# Substitutions in a nanobody designed against a TraR/DksA family regulator

The target was a TraR/DksA family transcriptional regulator from Pseudonocardia.

Target sequence: MPVTTHRPPPQRPGRRPGRRPGRREPDPPQLAGLRAALQAERRFRVEQLAVPPSAAVDPDGTALAEVRAAVLDGARRALTDIDDALAAMRQGRYTRCRGCAGPIPWVLLQAIPRTRLCPACQATAVDDAR

Starting nanobody (VHH), numbered sequentially along the chain: QVQLQESGGGLVQAGGSLRLSCAASGSTSRIVLMGWYRQAPGKQRELVAAITGSDIAEYANSVKGRFTISRDNAANTVYLQMNSLKPEDTAVYYCNVFLLDGGGDYDAYWGQGTQVTVSS

All structures and effects on binding described here were computed, and none was tested by experiment.

## 1. A108Q in CDR3

The A108Q variant was predicted to grip the target more tightly than the starting design. Binder A108 had only grazed target Q122, whereas glutamine packed against target P119 and formed a hydrogen bond to its backbone. The longer side chain probably helped by bringing an amide within reach of a backbone group, an interaction that a methyl group cannot make. This variant became the incumbent, the best design so far and the basis for the next step.

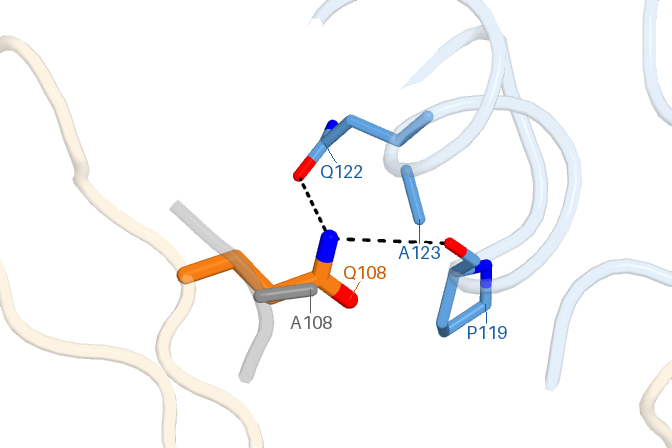
Binder A108Q near target P119, Q122 and A123, with the old side chain in gray, the new one in orange and target residues in blue. Throughout, dashed lines are the polar contacts of just the one model drawn; some don't hold up in repeat predictions, and the text doesn't count them.

## 2. F98L and Y106F in CDR3

The computed verdict on F98L with Y106F was strongly detrimental. In the incumbent, binder F98 lay against target L108, I112 and P119. Binder Y106 contacted target I112, R114 and Q122, with a hydrogen bond to the last. The variant could not be placed reliably on the target, so its contacts were unknown. Reduced hydrophobic coverage at position 98 or loss of the tyrosine hydroxyl could have contributed, but the two were not separated. Neither substitution was kept.

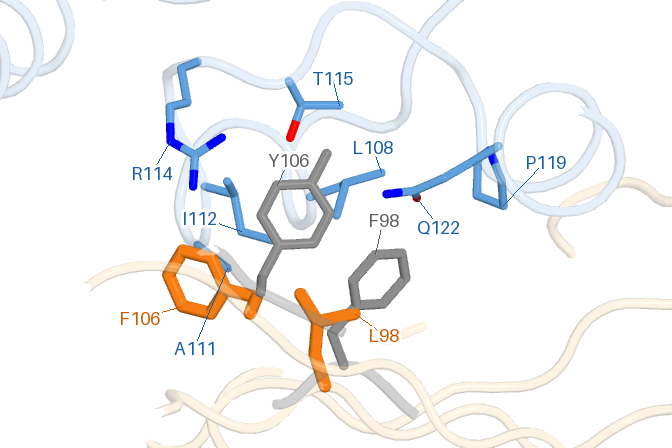
Binder F98L and Y106F with target L108, A111, I112, R114, T115, P119 and Q122.

## 3. N96Y and Y106L in CDR3

With N96Y and Y106L, predicted binding fell far below that of the incumbent. Binder N96 had made only marginal contact with target P119, and no dependable complex emerged for the variant. Tyrosine may have been too bulky at position 96, or leucine may have poorly replaced the contacts of binder Y106 with target I112, R114 and Q122. The incumbent was retained.

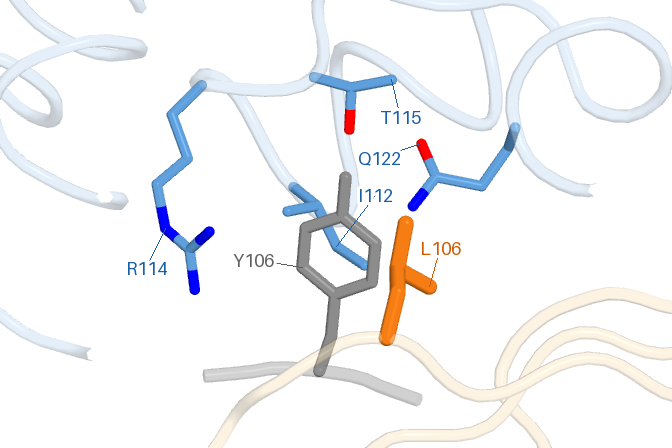
Binder Y106L with target I112, R114, T115 and Q122.

## 4. Q108V in CDR3

The Q108V variant was modelled as a looser binder than the incumbent. Valine packed against target Q122 and A123 but gave up both the packing and the backbone hydrogen bond that glutamine had made with target P119. A new hydrogen bond from binder Y106 to target T115 did not appear to compensate. Alanine and valine had both fared worse than glutamine, suggesting that this position benefited from a long, polar side chain. Binder Q108 stayed.

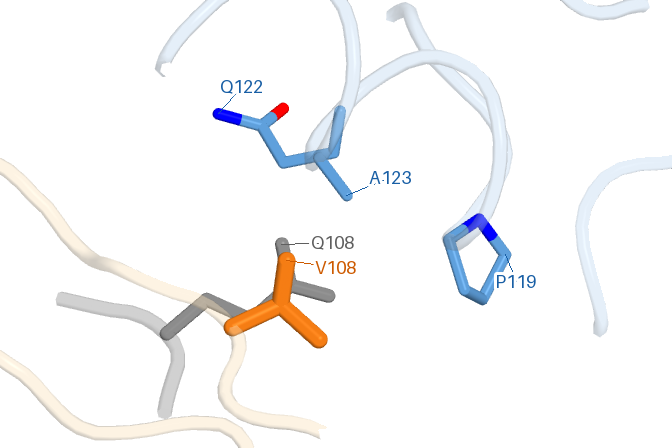
Binder Q108V with target P119, Q122 and A123.

## 5. V32K in CDR1

With V32K, the design ranked below the incumbent in predicted binding. Binder V32 had rested against target A111 and I112, whereas lysine merely brushed A111. Elsewhere, binder Y59 gained contact with target P21, and binder Y106 lost its packing against target Q122. A compact hydrophobic side chain probably suited the nonpolar surface facing position 32 better than a long, charged one, and valine was retained.

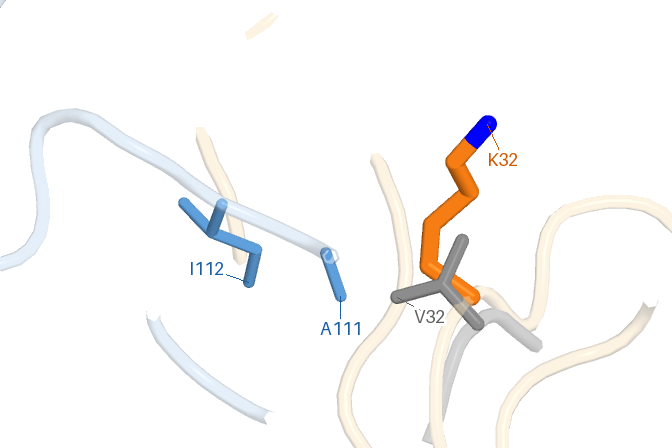
Binder V32K with target A111 and I112.

## 6. A50L in CDR2

The binder bearing A50L was expected to adhere to the target far less well than the incumbent. Binder A50 had made slight contact with target V107, and the leucine variant had no well-defined binding position. One plausible reading was that alanine occupied a space too small for leucine, since a light contact need not imply room to grow. The substitution was discarded.

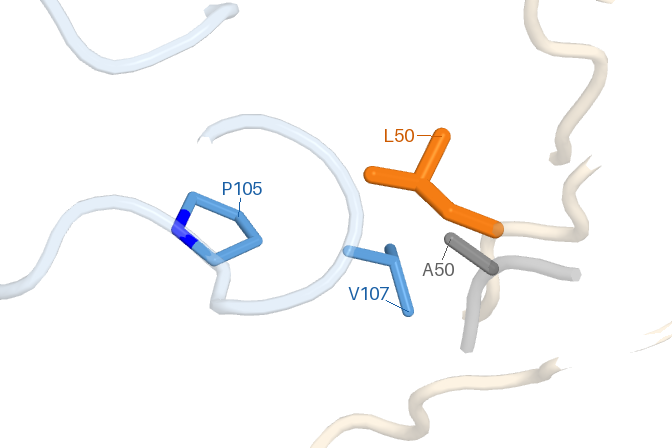
Binder A50L with target P105 and V107.

## 7. T52I in CDR2

The predicted grip of the T52I variant was much looser than that of the incumbent. Binder T52 had packed against target V107, but the variant's placement was too uncertain to assign contacts. Isoleucine keeps the branching of threonine close to the backbone while replacing its hydroxyl with a larger nonpolar group. That rigid bulk, or the lost polarity, may have been unfavorable despite the hydrophobic neighbor. The incumbent was unchanged.

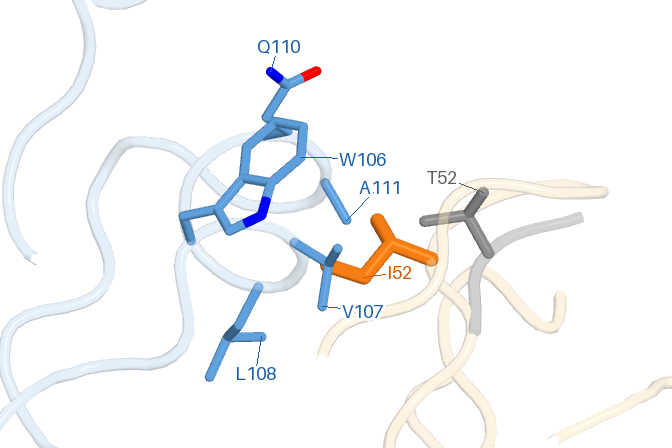
Binder T52I, overlaid on the incumbent's pose, with target W106, V107, L108, Q110 and A111.

## 8. F98Y in CDR3

The computed verdict on F98Y was beneficial. Tyrosine preserved the ring's packing against target L108, I112 and P119 and added a hydrogen bond to target Q122. Binder E58 also gained packing and a salt bridge with target R24, while binder Y106 ceased to pack against target Q122. The hydroxyl plausibly engaged a polar residue at the edge of the hydrophobic patch, although the shifts elsewhere may also have mattered. F98Y joined A108Q in the incumbent.

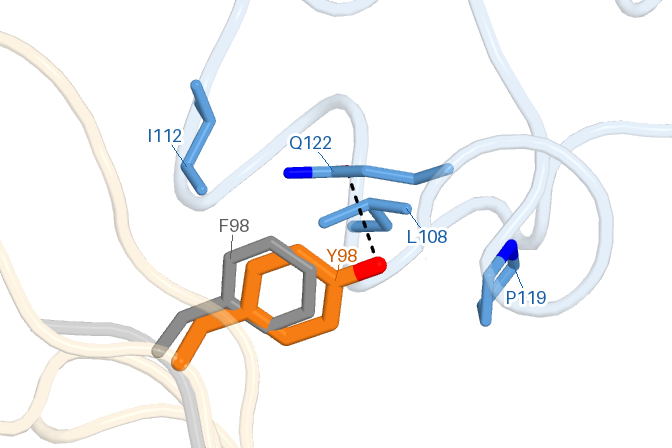
Binder F98Y with target L108, I112, P119 and Q122.

## 9. N96L and Y98E in CDR3

With N96L and Y98E, predicted binding dropped steeply from the incumbent's level. No reliable complex was obtained to show what replaced the contacts of binder Y98 or the glancing contact of binder N96 with target P119. A carboxylate would be costly to bury against target L108, I112 and P119, which offered a likely explanation. However, replacing N96 had also accompanied the large loss in step 3, so its contribution could not be excluded. Both substitutions were dropped.

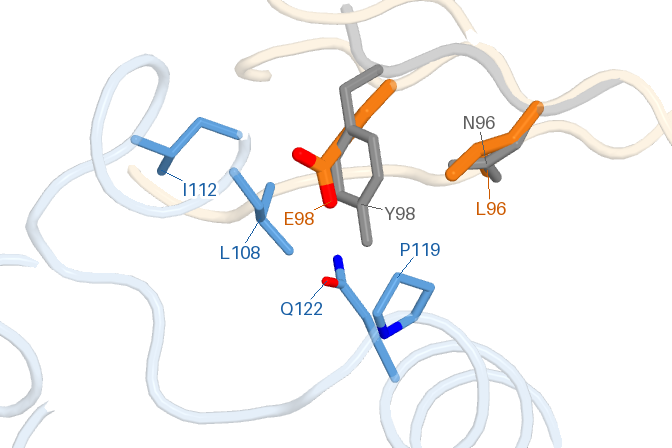
Binder N96L and Y98E, overlaid on the incumbent's pose, with target L108, I112, P119 and Q122.

## 10. L33W in CDR1

The L33W variant was modelled as a far looser binder than the incumbent. Binder L33 had sat against the helical target residues V107 and L108, and with tryptophan the nanobody found no convincing position on the target. The indole may have been too large for a site that leucine already filled. Leucine remained.

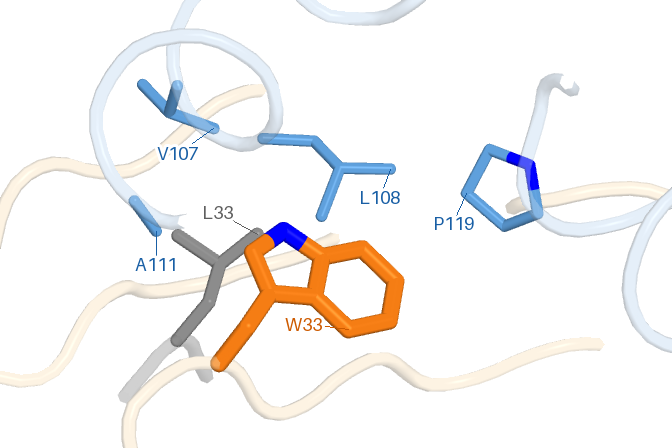
Binder L33W with target V107, L108, A111 and P119.

## 11. G103L and Y106P in CDR3

With G103L and Y106P, the design ranked above the incumbent in predicted binding. Binder G103 had scarcely reached target G74, whereas leucine packed against the helical target residue A70. Proline kept only faint contact with target I112 and R114, against which tyrosine had packed, and binder E58 lost its packing with target R24.

The new hydrophobic contact may have outweighed these losses, or proline may have restrained CDR3 in a favorable shape. Neither substitution was tested alone, but tyrosine at position 106 was evidently dispensable in this context. Both were carried forward.

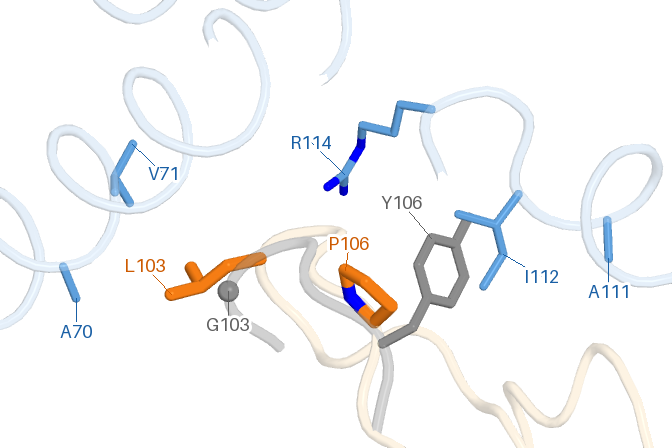
Binder G103L and Y106P with target A70, V71, A111, I112 and R114.

## 12. L103I and P106S in CDR3

The binder bearing L103I and P106S was expected to hold the target about as well as the incumbent. Isoleucine packed against target V71 in place of A70, and its backbone formed a hydrogen bond to target R45. Serine, like proline, only skimmed target I112 and R114, and binder W110 gained contact with target A123. The result suggested that either aliphatic residue could serve at position 103 and that the rigidity of proline was not essential. The incumbent kept L103 and P106.

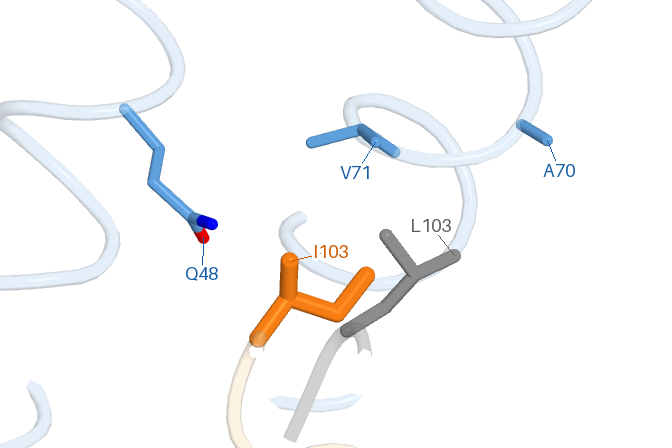
Binder L103I with target Q48, A70 and V71.

## 13. I56L in CDR2 and Y98I in CDR3

The predicted grip of the variant with I56L and Y98I was neither clearly tighter nor looser than the incumbent's. Packing at binder position 56 moved from target W106 to V107. Binder Y98, by now without its hydrogen bond to target Q122, had covered target L108, I112 and P119, of which isoleucine retained only L108. Binder E58 gained a salt bridge with target R23. Changes elsewhere may have offset the reduced packing, so an aromatic ring at position 98 did not seem strictly required. Neither substitution was adopted.

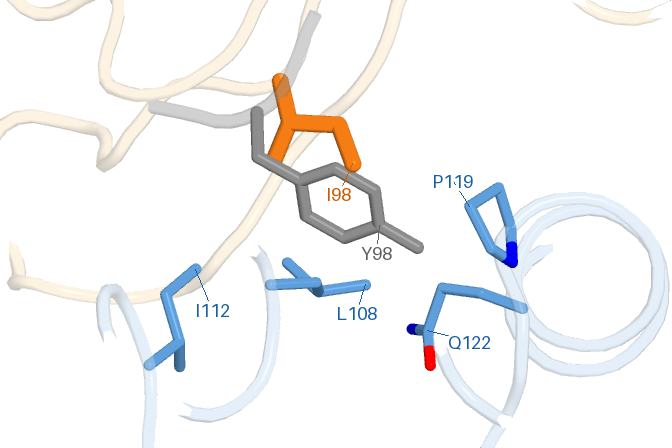
Binder Y98I with target L108, I112, P119 and Q122.

## 14. L33I in CDR1 and G104W in CDR3

The computed verdict on L33I with G104W was strongly detrimental. Binder I33 kept the contacts with target V107 and L108 and added target A111. Binder W104 lacked the backbone hydrogen bond that glycine had made to target R114, and it packed against target A70 while binder L103 lost that contact. These changes suggested that replacing a flexible glycine had rearranged the loop, although a penalty from L33I could not be ruled out. The incumbent stood.

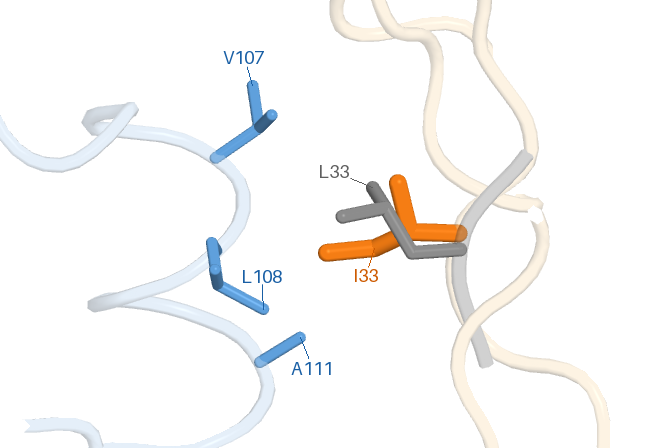
Binder L33I with target V107, L108 and A111.

## 15. T52K in CDR2 and D107H in CDR3

With T52K and D107H, predicted binding rose above that of the incumbent. Binder K52 packed against target Q110 and A111, whereas threonine had contacted target V107. Unlike the isoleucine of step 7, lysine is unbranched, flexible and polar at its tip, which may have let it extend along the helix without crowding. Binder position 107 made no persistent target contact before or after, so contacts could not explain any effect of D107H, though an indirect one remained possible. Both substitutions were kept.

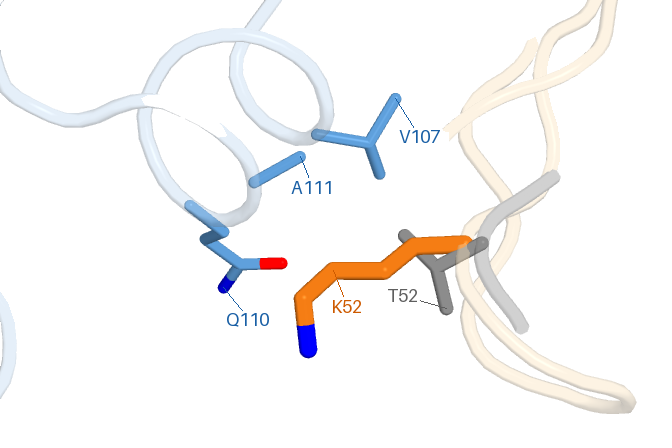
Binder T52K with target V107, Q110 and A111.

## Resulting design and target preferences

The best design overall carried T52K, F98Y, G103L, Y106P, D107H and A108Q. It was predicted to bind far better than the starting nanobody, and its interface was modelled with confidence.

Final sequence: QVQLQESGGGLVQAGGSLRLSCAASGSTSRIVLMGWYRQAPGKQRELVAAIKGSDIAEYANSVKGRFTISRDNAANTVYLQMNSLKPEDTAVYYCNVYLLDGLGDPHQYWGQGTQVTVSS

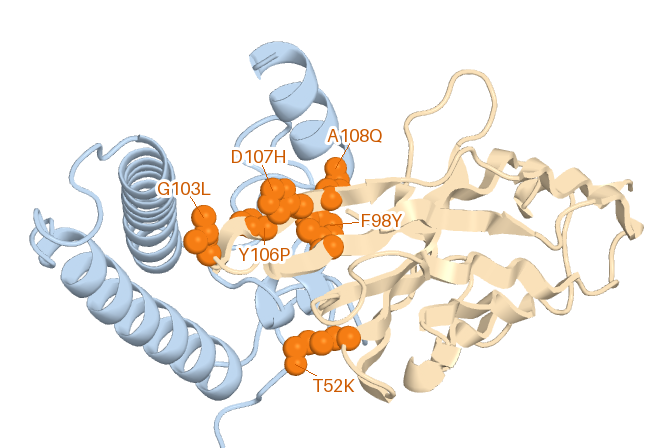
The final complex, with the target in pale blue, the binder in pale orange and side chains that differed from the start as orange spheres.

The predictions favored well-fitted hydrophobic coverage of target V107, L108, A111, I112 and P119. Binder V32 and L33 supplied modestly sized aliphatic groups, and tyrosine outperformed phenylalanine at position 98. Several binder residues that were never varied also contributed contacts: Y37 and W110 with target P119, L47 with target P105, and L100 with target I112.

Polar contacts surrounded this patch. Glutamine was preferred at binder position 108, where it reached the backbone of target P119. The unvaried binder residues E58 and D105 made, respectively, hydrogen bonds to the backbone of target W106 and V107 and a salt bridge with target R77. Paired substitutions gave more tentative support to lysine at binder position 52, leucine or isoleucine at 103, proline or serine at 106, and glycine at 104. In the final model, binder L103 lay against target V71, the backbones of L103 and G104 hydrogen-bonded to target R45, and that of G104 also bonded to target R114.

The predictions disfavored added bulk at binder positions 33 and 50, lysine at 32, isoleucine at 52 and short nonpolar residues at 108. On the weaker evidence of paired substitutions, they also argued against replacing binder N96, placing glutamate at 98, combining F98L with Y106F, or introducing tryptophan at 104.